# A nanobody against a Streptomyces SseB N-terminal domain protein

The target is a Streptomyces SseB protein N-terminal domain-containing protein: MDTPAYDNTVTPARRALDALAENTEDTTALATLASSEVLVPVPDDAGQEEAGDASIVALPVLEQTDGAPVVPVFTSEPEMAELLPYVSRYRLVPLGALAAQWPADDLSLTIDASSAHPLTLTSEGVRTLLARP

The starting binder is a 118-residue nanobody: EVKLVESGGGLVQPGGSLRLSCAASGFSFEILSMGWYRQTPGKQRDLVADILGTDLLYYGDSVKGRFTISRDNTKNTVYLQMNSLKPEDTAVYYCAARSREGRGGYYWGQGTQVTVSS

Computed backbone of the complex, before any changes:
């Protein structure tokens, strides 16, 4: 019995992620995600000027168990707090714009990683599915 | 009863290595993350490394490249391999686990002292 299902914050981006869990080729859901702003965590020790110029160092990069880098982003503050309770600052960034300027070929993206229906994409997936002008 | 038991601390010279272990027991619910914090007198407890529930790893900037966190799922144990130790790494290291139990919260071990000194 999953009592807390009603407690999830429902945003267009969250609904799009839920829709993609039922149909991975839902182009309407992908478009909704791309037009949505997502929370990008900001490390407490990064200078804002340095963060802008040193994107690899300034990005909130986690490692997968094989060492491969991944950027976590979130559709809401509760989703961010669930995965990264020790990070309090973030930027709101349109996902399509972030994807259009995706910085590296070996860098993955994960959205709402702690949720029931996360989305994780390789760099190619980010560029082909989410990038918008 | 939830228990986190740390081991592996001690005295080591600069440049040396230590491996901390944390054995978890008594959890009847999902563990969202397990990791290591450290604290020196007069300072707040700092996050050192964390294994997040989907096999994502976090490292604090001061330890990245020198420390490695890993998990043995068969023993429900988390390890912190600490290489190239510096005097600045001297602290009490605490194992921590976070769960989705009701209001959620951290469970802490009693801590193990790591001292890096000539």

The site centres on two stretches of the target. One is a strand, Leu62 to Gln64, leading into a loop at Thr65. The other runs from helical Glu82 and Leu83 into a loop bearing Pro85 and Tyr86. The binder's CDR2 lies along the strand and reaches across to the second stretch, where CDR3 also sits.

Numbering is sequential along each chain and follows no antibody scheme. All structures and binding outcomes here are computational estimates, and none has been measured. Each round mutates the reference, meaning the best binder so far.

## CDR2 and the CDR3 arginines

Round 1 changes Asp55 to Ser, Tyr58 to Gly and Arg100 to Asn. Asp55 shares a backbone hydrogen bond with target Thr65, Tyr58 rests on target Leu62 and Tyr86, and Arg100 forms a salt bridge with target Glu82. The predicted verdict is greatly reduced binding. No reliable pose emerges, plausibly because an aromatic surface and a charge pair disappear together.

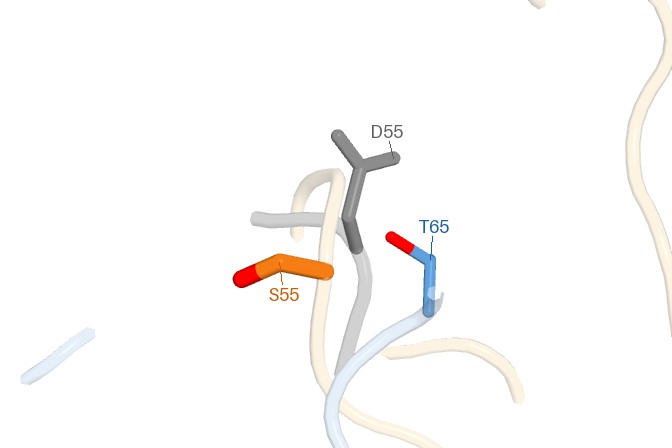
Asp55 to Ser beside target Thr65, with the old side chain gray, the new one orange and the target's residues blue. Each close-up shows one of several predicted models, with close polar atoms joined by dashes; only those that persist from model to model count as bonds in the text.

Round 2 changes Leu52 to Trp and Leu57 to Asn. Leu52 touches target Leu83, while Leu57 lies against target Glu63 and pairs with its backbone. The variant is predicted to be strongly affinity-lowering, and it cannot be placed with confidence. Tryptophan may be too bulky, or asparagine may support the strand pairing poorly.

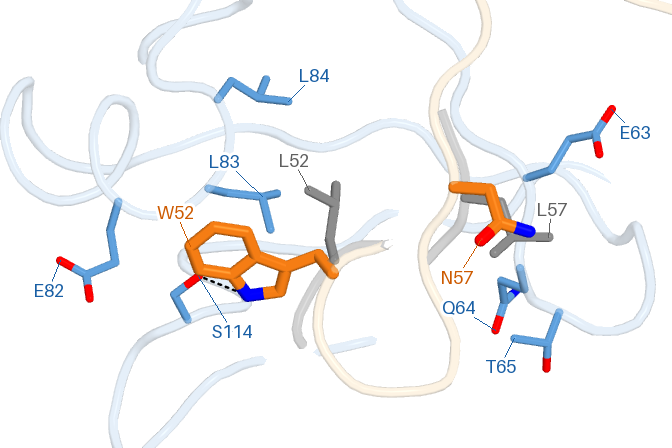
Leu57 to Asn and Leu52 to Trp, near target Glu63 and Leu83.

Round 3 changes Arg98 to Asn and Arg100 to Ser. Arg98 hydrogen-bonds to the backbone of target Glu82 and leans on target Pro85, while Arg100 pairs with that glutamate's charge. Judged against the reference, the pair confers much weaker predicted binding. There is no dependable pose, and I suspect short, neutral side chains cannot replace the arginines' reach and charge.

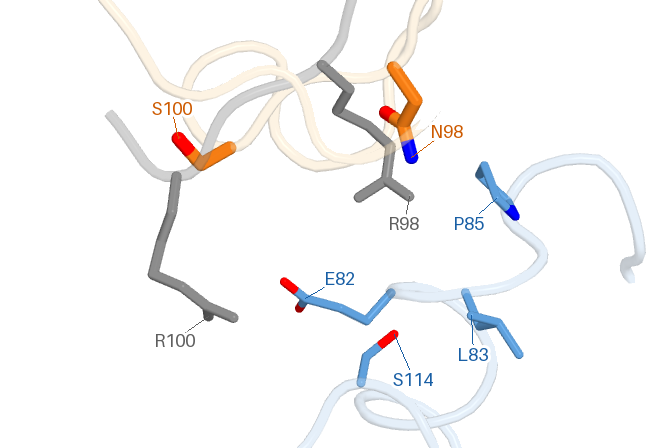
Arg98 to Asn and Arg100 to Ser, near target Glu82 and Pro85.

Round 4 changes Phe29 to Ser and Arg98 to Tyr. Phe29 has no steady contact, whereas Arg98 meets target Glu82 and Pro85. The computed verdict is reduced binding. Tyr98 keeps the proline contact, and binder Leu56 gains one with target Gln64, but the hydrogen bond to Glu82 is gone, which may account for the loss.

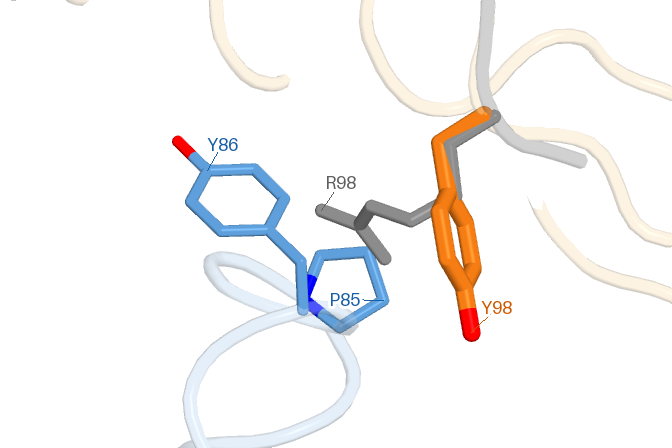
Arg98 to Tyr near target Pro85 and Tyr86, with the old binder laid onto the new pose.

Round 5 changes Leu56 to Asn, Tyr58 to Gln and Arg98 to Leu. Leu56 and Tyr58 cover target Leu62, Tyr58 also meets target Tyr86, and Arg98 spans target Glu82 and Pro85. The variant is modelled as sharply affinity-lowering, with no trustworthy pose. Polar amides are probably poor partners for that hydrophobic patch, though Leu98 may contribute too.

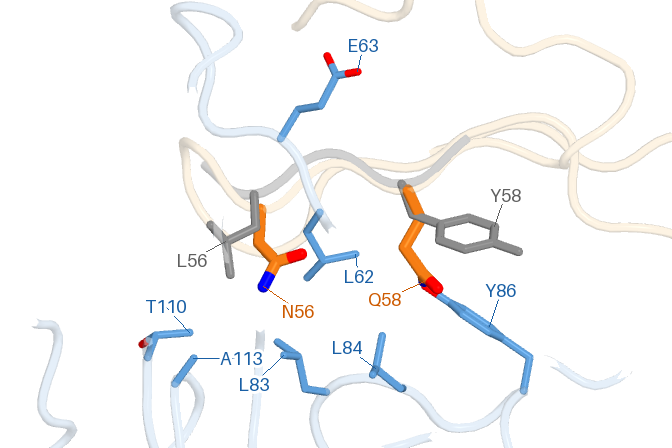
Leu56 to Asn and Tyr58 to Gln near target Leu62 and Tyr86, laid onto the earlier pose.

Round 6 changes Thr54 to Met and Arg98 to Ala. Only Arg98 has steady contacts, with target Glu82 and Pro85. Against the reference, these mutations confer greatly diminished predicted binding. The pose is unresolved, possibly because alanine is too small to cover the proline.

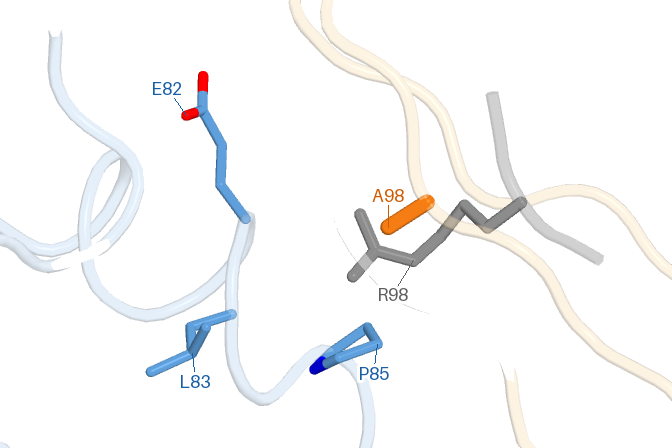
Arg98 to Ala, near target Glu82, Leu83 and Pro85.

Round 7 changes Leu57 to Ile, against target Glu63, and Arg98 to Lys, against target Glu82 and Pro85. The predicted verdict is far weaker binding, without a credible pose. Even these conservative swaps alter geometry: isoleucine branches beside the backbone and lysine lacks the flat guanidinium group. Either could matter.

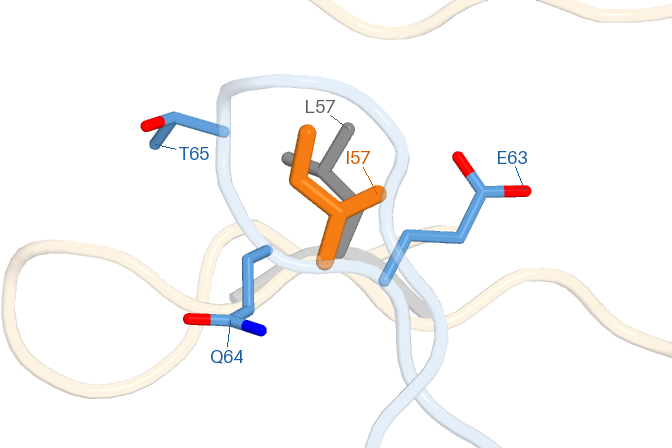
Leu57 to Ile, beside target Glu63, Gln64 and Thr65.

## CDR1 and the target strand

Round 8 changes Ser28 to Thr, Phe29 to Ser and Gly53 to Ala, all at positions without steady target contacts. The variant is predicted to be roughly affinity-preserving, and the starting design remains the reference. The new residues also lack steady contacts, and binder Asp55 loses its backbone bond to target Thr65. Tolerance of Ser29 here suggests that Tyr98 was the liability in round 4.

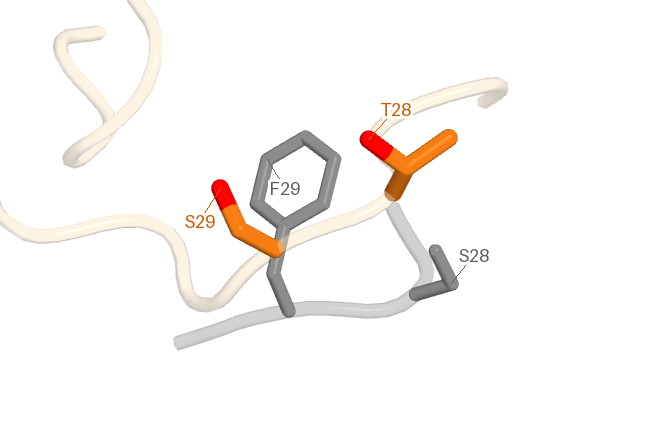
Ser28 to Thr and Phe29 to Ser, with no target residue close enough to draw.

Round 9 changes Leu57 to Lys and Arg98 to Tyr, replacing the partners of target Glu63 and of target Glu82 and Pro85, respectively. Judged against the reference, they confer diminished modelled binding. Lys57 keeps the backbone bond but loses the packing and forms no salt bridge, while Tyr98 retains only the proline. Those losses apparently outweigh a new contact between binder Leu56 and target Gln64. Binder Asp55 trades its backbone pairing with target Thr65 for another hydrogen bond to it.

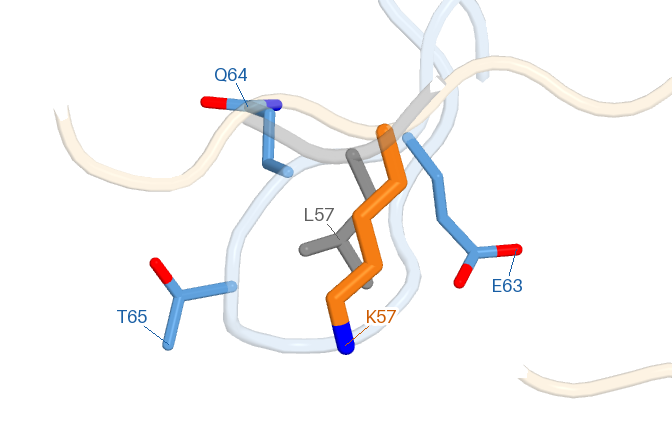
Leu57 to Lys, beside target Glu63, Gln64 and Thr65.

Round 10 changes Leu56 to Val and Tyr59 to Asn, where the old residues rest on target Leu62 and Glu63, respectively. The computed verdict is greatly reduced binding. No convincing pose is found, perhaps because both smaller side chains leave the strand poorly covered.

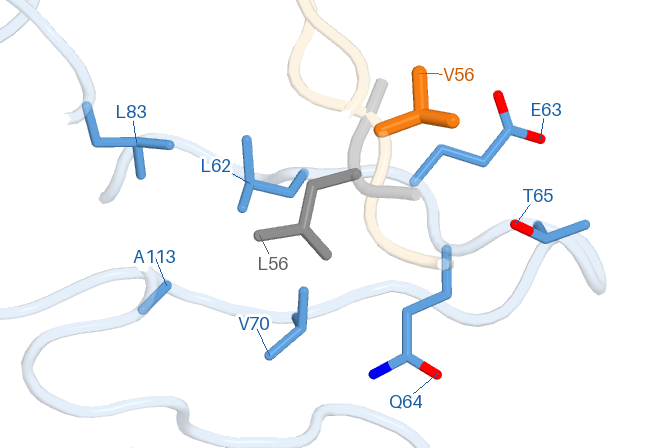
Leu56 to Val, near target Leu62, Gln64 and Val70.

## Around target Glu82, Pro85 and Tyr86

Round 11 changes Gly53 to Lys and Arg98 to Tyr. Gly53 has no steady partner, and Arg98 holds target Glu82 and Pro85. The variant is predicted to be affinity-enhancing and becomes the reference.

Lys53 lies against target Glu82 and forms a salt bridge with it, while Tyr98 covers Pro85. Binder Leu32 and Thr54 gain contacts with target Pro85 and Leu83, respectively, although binder Glu30 now sits near the like charge of Glu82 and binder Asp55 loses its backbone bond. Since Tyr98 accompanied losses twice before, I infer that Lys53 supplies the hold on Glu82 that tyrosine lacks, though it is not tested alone.

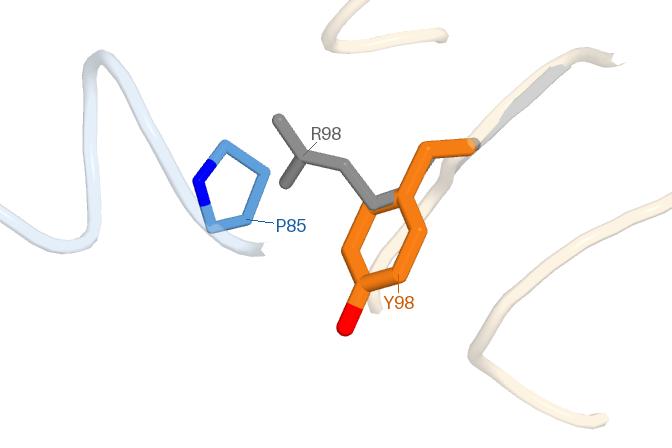
Arg98 to Tyr beside target Pro85, with the old binder laid onto the new pose.

Round 12 changes Ser28 to Thr, Ser33 to Ala and Tyr58 to Arg. In this reference Ser28 has no steady contact, Ser33 grazes target Tyr86, and Tyr58 rests on target Leu62. Judged against it, the trio confers improved predicted binding, and all three are carried forward.

Arg58 contacts both Leu62 and Tyr86, while Thr28 and Ala33 behave like their predecessors. Binder Tyr98 gains a hydrogen bond to the backbone of target Pro85. Meanwhile, binder Leu47 and Asp50 release target Tyr86, and binder Leu52 leaves target Leu62. Arginine may fit because its aliphatic stem suits leucine and its charged head suits an aromatic ring, but the credit cannot be divided.

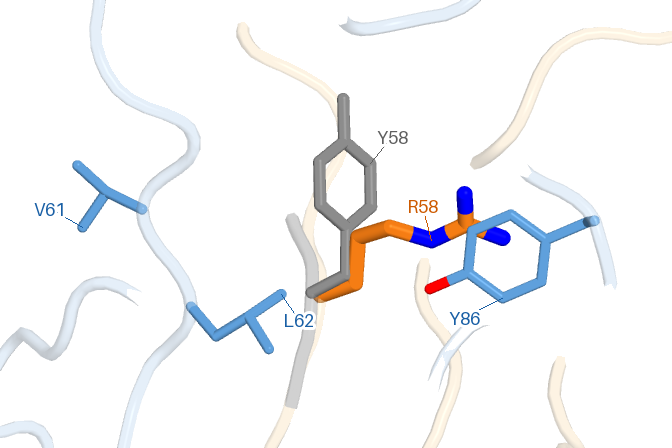
Tyr58 to Arg, near target Val61, Leu62 and Tyr86.

Round 13 changes Leu32 to Lys and Gly105 to Lys. Leu32 sits on target Pro85, and Gly105 has no steady contact. The predicted verdict is greatly reduced binding. Lys32 forms a salt bridge with target Glu82 but leaves the proline, and binder Tyr98 loses its hydrogen bond to Pro85 and its packing against target Tyr86. Another charge pair seems a poor exchange for that close fit.

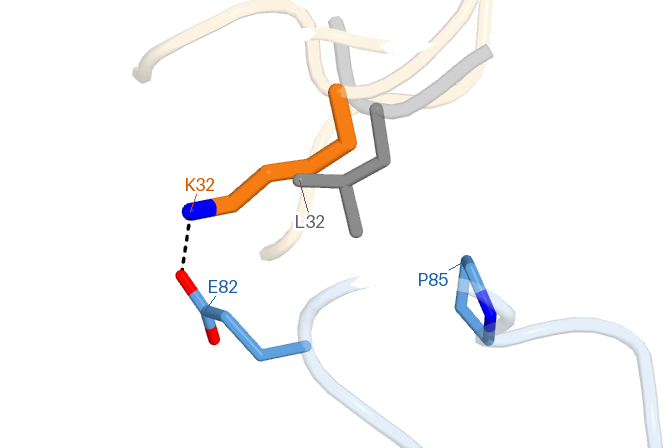
Leu32 to Lys, near target Glu82 and Pro85.

## CDR2 across target Leu62 and Leu83

Round 14 changes Leu52 to Phe, Thr54 to Leu and Ser99 to Asp. Leu52 touches target Leu83 and Tyr86, Thr54 touches target Leu83 and Ser114, and Ser99 has no steady partner. The variant is modelled as roughly affinity-preserving and is not kept.

Phe52 meets target Leu62, Leu84 and Tyr86, and Leu54 meets target Ala113. Gains and losses appear to cancel: binder Ala33, Asp55 and Leu56 add packing, but Lys53 and Arg58 lose some, and Tyr98 loses its hydrogen bond.

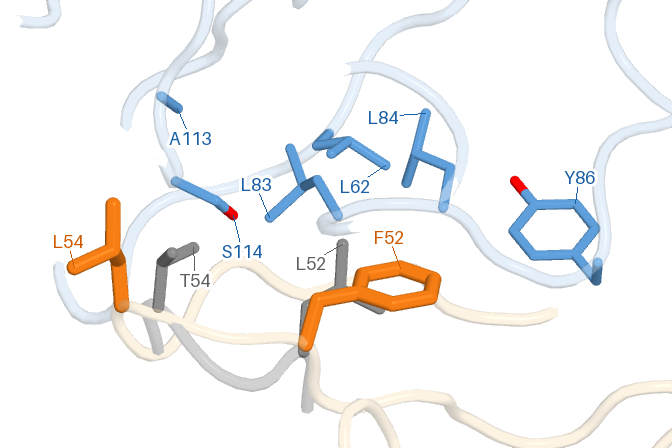
Leu52 to Phe and Thr54 to Leu, near target Leu62, Leu83, Tyr86 and Ala113.

Round 15 changes Leu52 to Phe, against target Leu83 and Tyr86, and Gly105 to Lys, at a position without steady contact. Against the reference, the pair confers diminished predicted binding. Phe52 adds target Leu62 and Leu84 to its partners, and binder Lys64 forms a salt bridge with target Glu63, yet binder Tyr98 loses its hydrogen bond. Round 14 tolerated that loss, so the contacts do not readily explain this result.

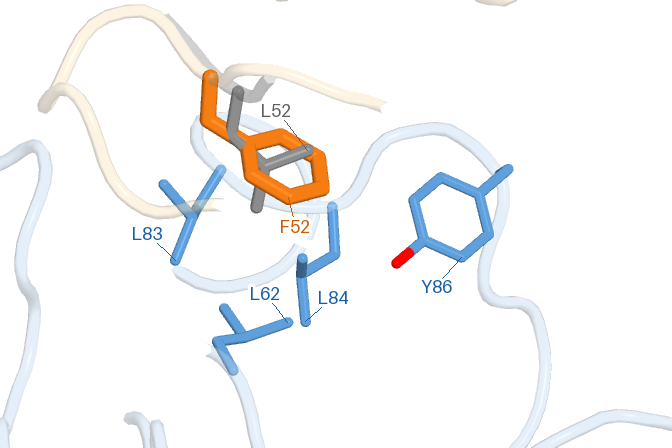
Leu52 to Phe, among target Leu62, Leu83, Leu84 and Tyr86.

Round 16 changes Leu52 to Phe, Lys53 to Gln and Asp55 to Tyr. Leu52 meets target Leu83 and Tyr86, Lys53 pairs with target Glu82, and Asp55 only brushes target Glu63 and Thr65. The computed verdict is far weaker binding, with no reliable pose. Losing the lysine's charge is my first suspect, although the added rings could also crowd the site.

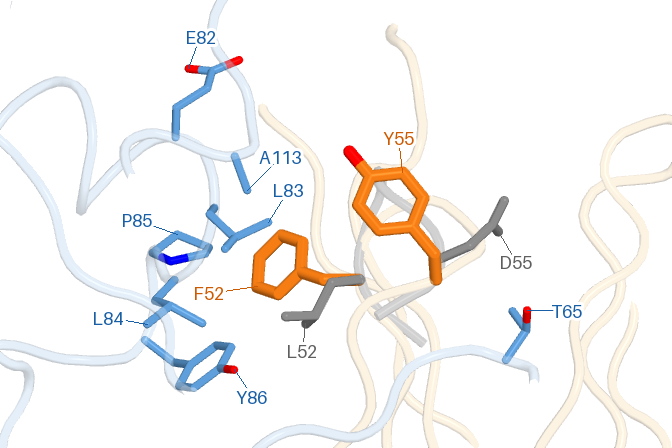
Leu52 to Phe and Asp55 to Tyr near target Thr65, Leu83 and Tyr86, laid onto the earlier pose.

Round 17 changes Leu57 to Asp and Tyr59 to Ser, replacing two residues that lie against target Glu63. The variant is predicted to be strongly affinity-lowering, and its placement is uncertain. It probably strips packing from the glutamate while bringing a repelling charge alongside.

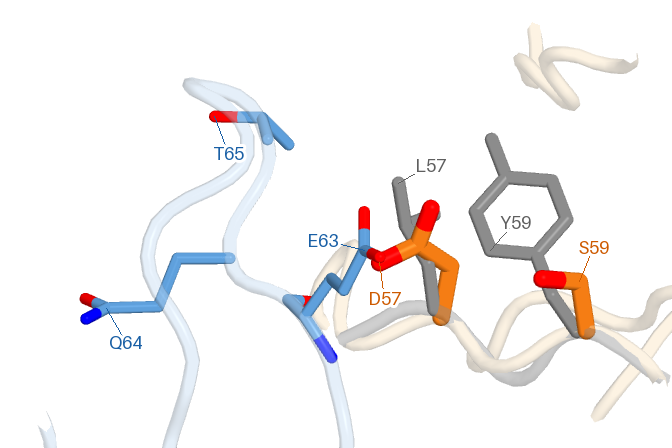
Leu57 to Asp and Tyr59 to Ser near target Glu63, laid onto the earlier pose.

Round 18 changes Leu56 to Val and Arg100 to Gly. Leu56 covers target Leu62 and Gln64, and Arg100 pairs with target Glu82. Judged against the reference, they confer diminished predicted binding. Val56 keeps only Leu62, Gly100 has no steady contact, and the binder shifts: its Leu32 trades target Pro85 for Ala116, and its Leu52 trades target Tyr86 for Ala113. The missing salt bridge may have helped set the orientation.

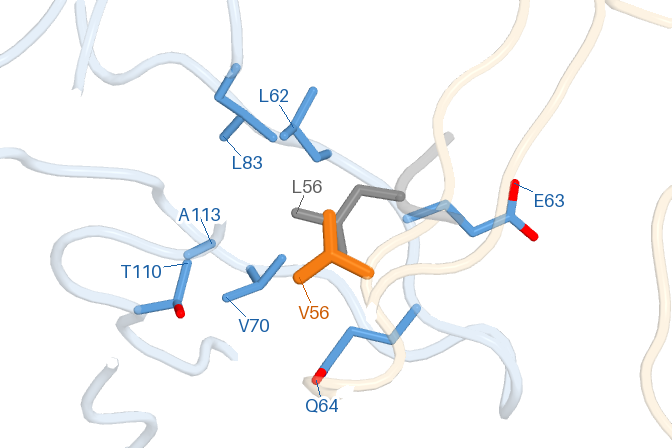
Leu56 to Val, near target Leu62, Gln64 and Leu83.

## The whole interface

The best design comes from round 12 and carries Ser28 to Thr, Ser33 to Ala, Gly53 to Lys, Tyr58 to Arg and Arg98 to Tyr. Its predicted binding is far better than the starting design's, although confidence in the modelled interface is only moderate.

Its sequence is: EVKLVESGGGLVQPGGSLRLSCAASGFTFEILAMGWYRQTPGKQRDLVADILKTDLLRYGDSVKGRFTISRDNTKNTVYLQMNSLKPEDTAVYYCAAYSREGRGGYYWGQGTQVTVSS

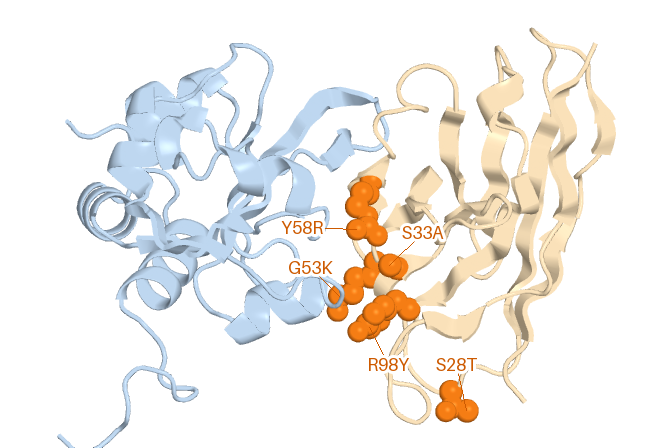
The final complex, with the target pale blue, the binder pale orange and side chains that differ from the start as orange spheres.

The predictions favor a binder that holds both stretches of the site. Along the target strand, they favor binder Leu56, Leu57 and Tyr59 for packing, with the backbone of position 57 paired to target Glu63. Between the stretches, binder Leu52 covers target Leu83 and Tyr86, and Arg58 spans target Leu62 and Tyr86. Target Glu82 is best served by long, positive side chains at binder positions 53 and 100, and target Pro85 by binder Leu32 and Tyr98, with that tyrosine favored only alongside Lys53.

Because the mutations come in groups, the cautions are inferences. The predictions disfavor shortening binder positions 56 to 59, 98 or 100, placing an acid beside target Glu63, and trading the packing on target Pro85 for an extra salt bridge. Added bulk at binder position 52 brings no predicted benefit, even when it touches more of the target.